Mutating a minibinder against N-acetylglutamate synthase

The target is N-acetylglutamate synthase from Bacteroidota, possibly a single domain of it.

Target sequence: MINLNNKVFITVENSTHGDTNNQTFFHYLQKGNKVSAKYFGGPIKTGFLSGIIDSNGELNMQYHHVNSKNELLTGVCHSQIQKMIDGKIRIIENWSWTSRTFAKGQSILEEVNDDDKANYLKIATGF

Starting binder: DDAEEFEANLLMFALLLKQYKENGGLDEDEISFMYQQFANMLDALEDPDVSFSEEMKKIFKKAEKKFEKVIKKYKKKR

All structures and binding outcomes described here are predicted by computation, and none has been measured in a laboratory.

1. What does E4I/L15M/K18P, all in helix 1, do to the starting binder? Prediction: The modelled interaction gets far weaker, so the starting design remains the incumbent, the best design so far. Originally, E4 rests against target N6, L15 against target F25, F40 and Y120, and K18 against target I123 and A124. The variant cannot be placed reliably. Proline may disrupt the helix, but its effect cannot be separated from the others.

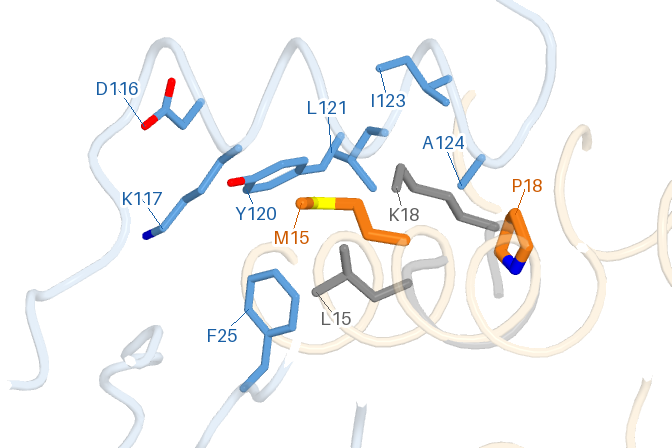
L15M and K18P overlaid on the incumbent's pose near target F25, Y120, I123 and A124, with old side chains gray, new ones orange and target residues blue. In every panel, a dashed line is a polar contact in that particular model; only those that persist from model to model count as bonds in the text.

2. How does A44I/K66Q, in helices 2 and 3, fare? Prediction: It is a better predicted binder and becomes the incumbent. Position 44 has no lasting target contact before or after. K66 lay against target T125, whereas Q66 only grazes target A124 and T125. Elsewhere, binder K21 gains hydrogen bonds to the backbone of target I123 and A124. These may explain the improvement, though neither mutation can be credited alone.

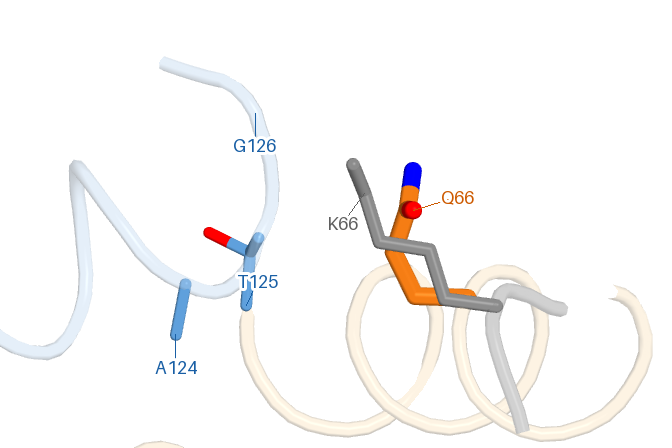
K66Q beside target A124, T125 and G126.

3. What follows from K21A in helix 1? Prediction: Predicted affinity decreases sharply, and the incumbent stays. Lysine's amino group can donate hydrogen bonds to the backbone carbonyls of target I123 and A124, near the end of a target helix. Alanine cannot, and no dependable binding arrangement emerges. This suggests that K21 helps anchor the present design.

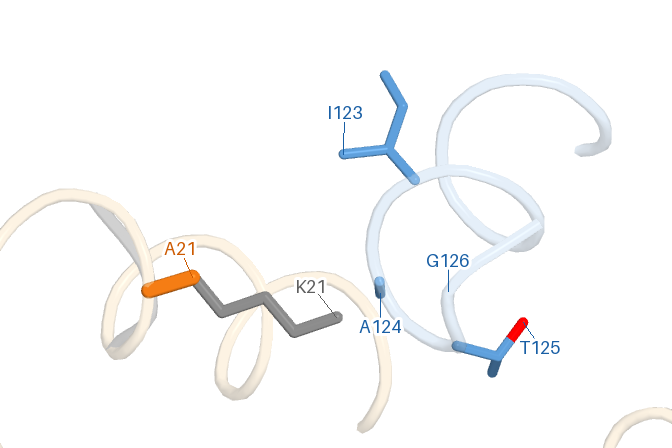
K21A overlaid on the incumbent's pose near target I123, A124, T125 and G126.

4. What about L11Y/E22D/E30T, across helices 1 and 2? Prediction: The variant is much less likely to bind, by the model, and is dropped. L11 nestles among target V8, K117 and Y120, while E22 and E30 only skim target Q23 and K45, respectively. The new contacts are uncertain. Tyrosine may be too bulky for the leucine's site, although the other mutations could contribute.

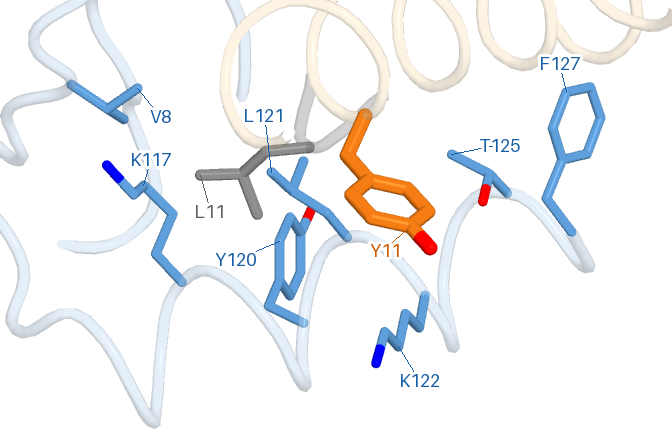
L11Y among target V8, K117, Y120 and L121.

5. Does D1E/M12L, at the N-terminus and in helix 1, change anything? Prediction: Predicted affinity is about the same, and the incumbent is kept. Either acid at position 1 just brushes target N6. M12 reaches target F25, F26, H27 and F40, whereas the shorter, branched leucine meets target V8 and H27. Binder L10, L11 and F13 gain packing, but L15 loses target F40 and K21 loses its bond to target I123. The gains and losses may cancel.

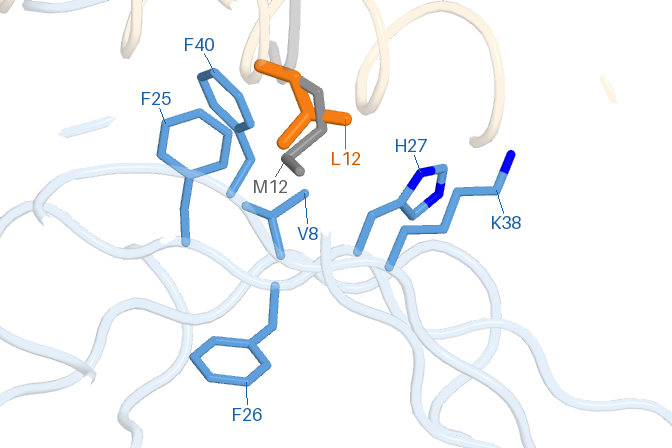
M12L with target V8, F25, F26, H27 and F40.

6. Where does D1S/A8D/Q19D, at the N-terminus and in helix 1, lead? Prediction: This is a far poorer predicted binder and is set aside. In the incumbent, A8 fits against target N6 and H27, D1 grazes target N6, and Q19 grazes target F40, G41 and G42. The variant has no trustworthy placement. Burying a charge at position 8 could be costly, but that mutation is not tested alone.

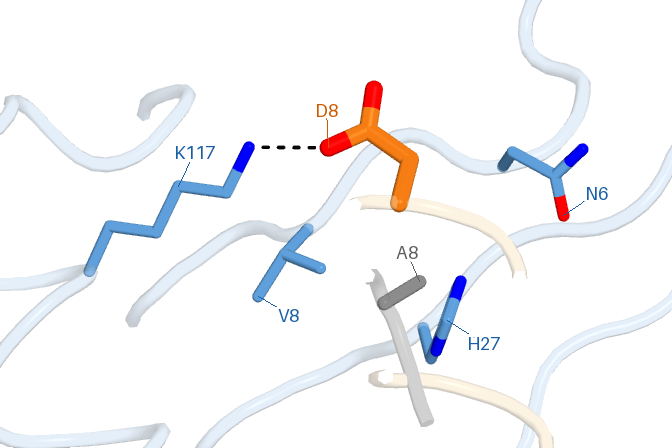
A8D near target N6, V8, H27 and K117.

7. What is the effect of Q66L in helix 3? Prediction: The modelled interaction is essentially unchanged, so Q66 stays. Leucine settles against target T125, which glutamine only skimmed, and binder Q36 gains a hydrogen bond to target K38. Since these contacts bring no clear benefit, position 66 seems to accept polar and nonpolar side chains alike.

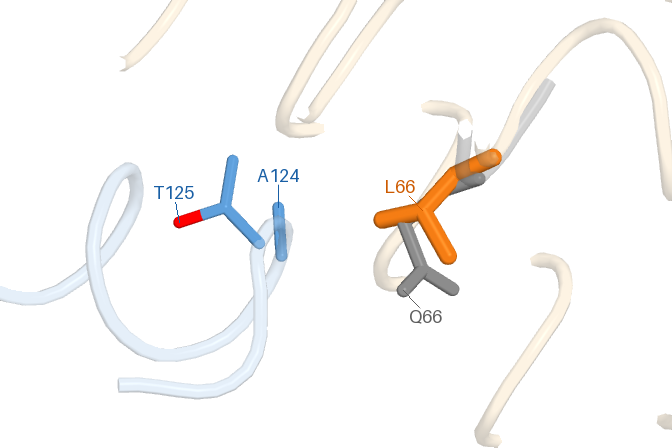
Q66L beside target A124 and T125.

8. How does helix 1 respond to L11V/M12Y/Q19N? Prediction: Predicted affinity decreases steeply, leaving the incumbent in place. L11 and M12 normally cover a patch that includes target V8, F25, F40 and Y120, while Q19 is marginal. No reliable complex is found for the variant. Valine may reach too little of that patch, or tyrosine may crowd it.

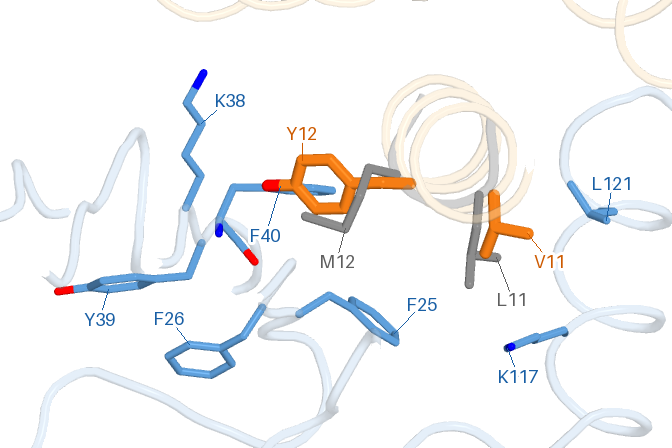
M12Y and L11V overlaid on the incumbent's pose near target F25, F40, K117 and L121.

9. And M12Y/L17V/Q66R, in helices 1 and 3? Prediction: The modelled interaction gets much weaker, and the mutations are discarded. L17 and Q66 make only glancing contact around target A124, whereas M12 lies against the target's aromatic rings. The variant's position is unresolved. Tyrosine at 12 is shared with step 8, which casts suspicion on it without isolating it.

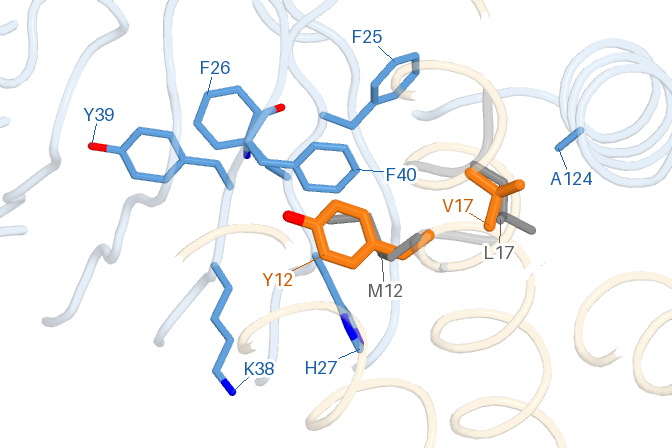
M12Y and L17V overlaid on the incumbent's pose near target F25, H27, F40 and A124.

10. What happens with L11D/A63R, also in helices 1 and 3? Prediction: By the model, binding is far less likely, and the incumbent stands. Aspartate brings a charge where leucine met target V8, K117 and Y120, and arginine adds bulk where alanine brushed target T125. The new contacts cannot be trusted. Every replacement of L11 so far accompanies a large loss, suggesting that leucine's size and nonpolar surface both matter, though other mutations always come along.

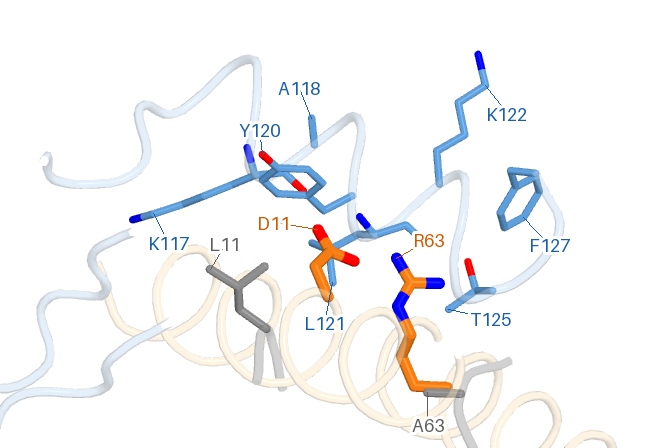
L11D and A63R overlaid on the incumbent's pose near target K117, Y120, L121 and T125.

11. What does A14F do in helix 1? Prediction: It gives a poorer predicted binder and is not kept. Alanine touches target L121, while phenylalanine instead reaches target A124 and F127. Binder K21 also loses its hydrogen bond to target I123. The surroundings are hydrophobic, but the large ring may keep the helix from seating well.

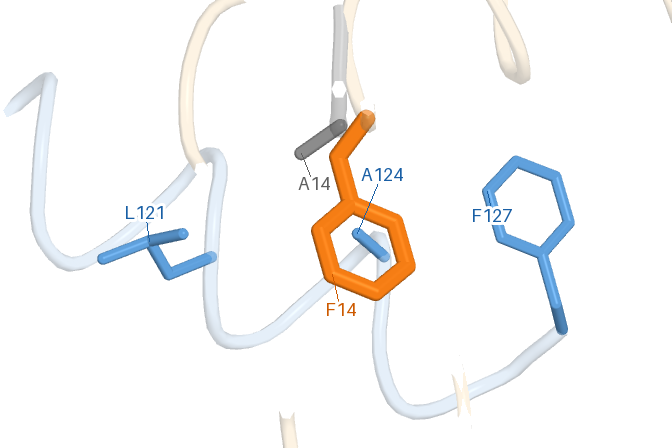
A14F with target L121, A124 and F127.

12. What does A14V do at the same position? Prediction: Predicted affinity increases, making this the incumbent. Valine trades alanine's contact with target L121 for target I123, A124 and F127. Binder L10 picks up target L121, and binder E7 forms a salt bridge with target K117. Meanwhile, binder K21 loses its backbone hydrogen bonds and D27 leaves target K45. A modest hydrophobic side chain apparently fits well enough to make those bonds dispensable.

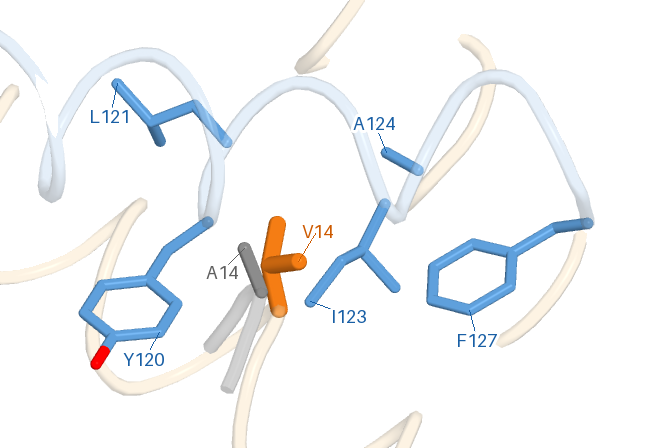
A14V among target Y120, L121, I123, A124 and F127.

13. How does K62L in helix 3 compare? Prediction: The modelled interaction gets weaker, so the incumbent is unchanged. Lysine lies along target A124 and T125, and leucine retains only the latter. Binder E7 also loses its packing and salt bridge with target K117, so the cost may come partly from a shift elsewhere in the interface.

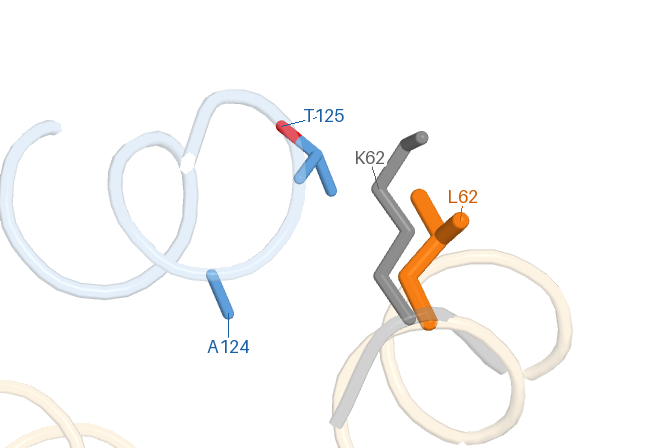
K62L beside target A124 and T125.

14. What comes of A8N/Q19F/I59T, in helices 1 and 3? Prediction: It is a much poorer predicted binder and is dropped. Beforehand, A8 sits against target N6 and H27, Q19 skims target F40, G41, G42 and I44, and I59 presses on target L121. With no credible arrangement for the variant, the contacts cannot tell us which mutation is responsible.

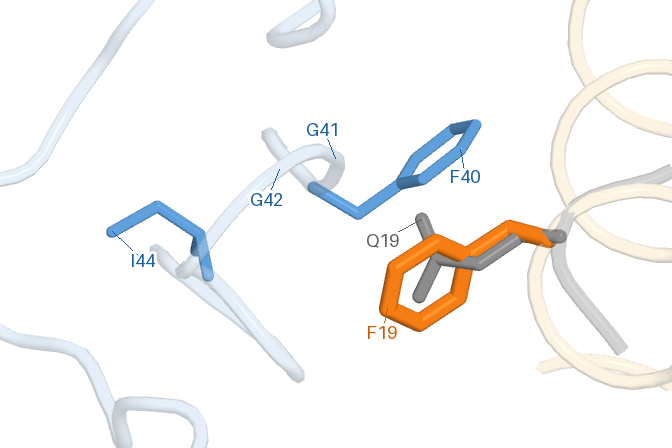
Q19F overlaid on the incumbent's pose near target F40, G41, G42 and I44.

15. What if the combination is A8N/Q19F/K62L? Prediction: The design is more likely to bind, by the model, and becomes the incumbent. Unlike alanine, N8 hydrogen-bonds to target K117 and the backbone of target N6, and it also touches target V8. F19 turns glutamine's glancing contact into packing against target F40, G41 and K45, where glycine plausibly leaves room for a flat ring. L62 keeps lysine's contacts with target A124 and T125. Binder E30 gains a salt bridge to target K38, and M56 meets target L121, although binder E4 nears the like-charged target E111 and M12 loses target F26. Since K62L alone was unfavorable, the benefit probably involves A8N, Q19F or both, and I59T becomes the suspect in step 14.

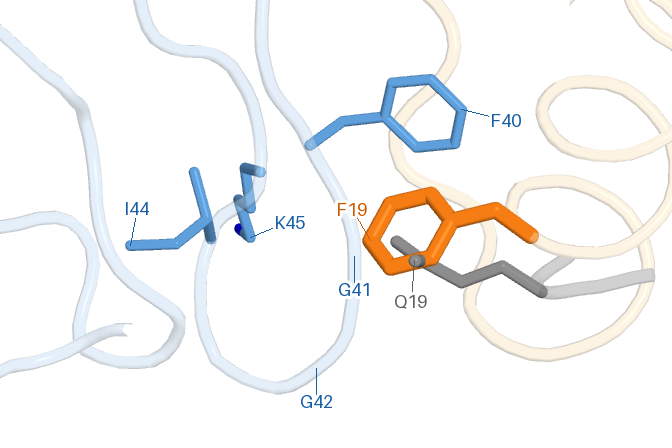
Q19F with target F40, G41, G42, I44 and K45.

16. What results from F19G/M56A, in helices 1 and 3? Prediction: Predicted affinity decreases, and the incumbent holds. Glycine gives up the ring's contacts with target F40, G41 and K45, and alanine no longer reaches target L121. Binder E7 loses its salt bridge, and L11 and L15 lose some packing, despite a new hydrogen bond from K21 to the backbone of target G126. Lost hydrophobic surface and glycine's flexibility could both contribute.

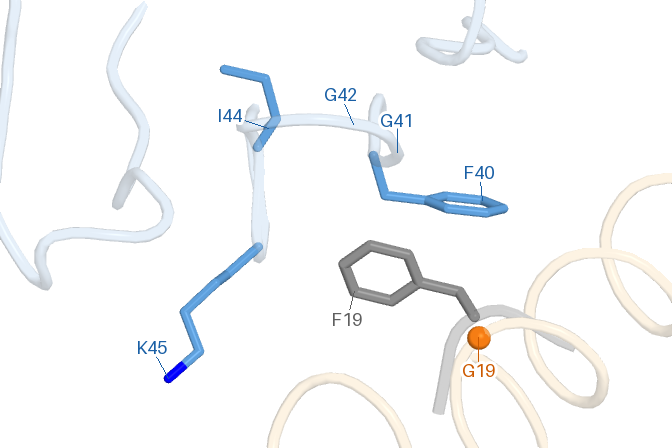
F19G near target F40, G41, G42, I44 and K45.

17. How does N9T in helix 1 turn out? Prediction: It is about as good a predicted binder as the incumbent, which is retained. Asparagine lightly brushes target N6 and H27, and threonine brushes only the latter. Exchanging small polar residues at the rim of the interface seems to matter little here.

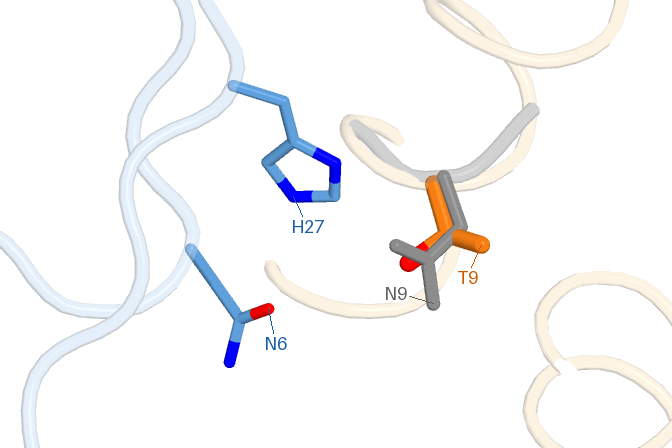
N9T beside target N6 and H27.

18. What does I59T in helix 3 do by itself? Prediction: The modelled interaction gets far weaker, so I59 stays. Threonine still touches target L121, but binder M56 loses that contact, V14 loses target F127, and E7 loses its salt bridge. New packing of binder K18 and K21 against target F127 does not compensate. A hydroxyl group probably suits the target's leucine poorly and unsettles nearby packing, which would also fit step 14.

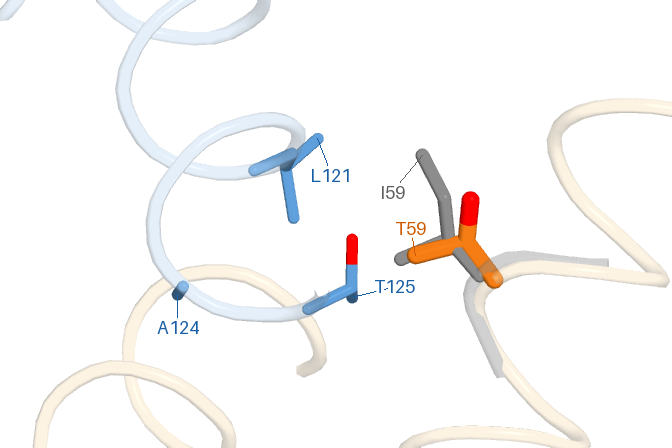
I59T with target L121, A124 and T125.

The best design overall comes from step 15. It carries A8N/A14V/Q19F/A44I/K62L/K66Q and is a far better predicted binder than the start, with a confidently modelled interface.

Final binder: DDAEEFENNLLMFVLLLKFYKENGGLDEDEISFMYQQFANMLDILEDPDVSFSEEMKKIFKLAEKQFEKVIKKYKKKR

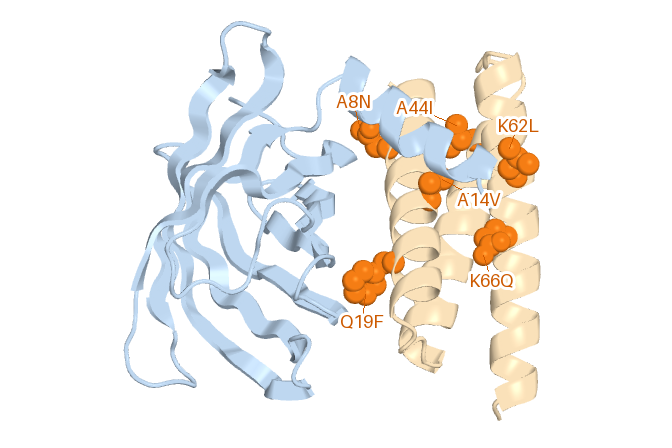
The whole final complex, with the target pale blue, the binder pale orange and side chains that differ from the start as orange spheres.

What, then, does this target want from a binder? The predictions favor a hydrophobic face on helix 1, with L11, M12, L15 and L16 covering target V8, F25, F40 and Y120. Position 14 does best with valine, rather than alanine or phenylalanine, against target I123, A124 and F127. From helix 3, the predictions strongly favor nonpolar I59 against target L121, with M56 alongside. A hydrogen-bonding N8 and an aromatic F19 are favored as part of a combination, and salt bridges join binder E7 to target K117 and binder E30 to target K38. Binder positions 9 and 66 allow some latitude.

The clearest things to avoid are threonine at 59, a large ring at 14, and removing K21 while it bonds to the target backbone. Less certainly, because the mutations came in groups, the predictions also disfavor proline or glycine within helix 1, aspartate at 8, tyrosine at 12, and replacing L11.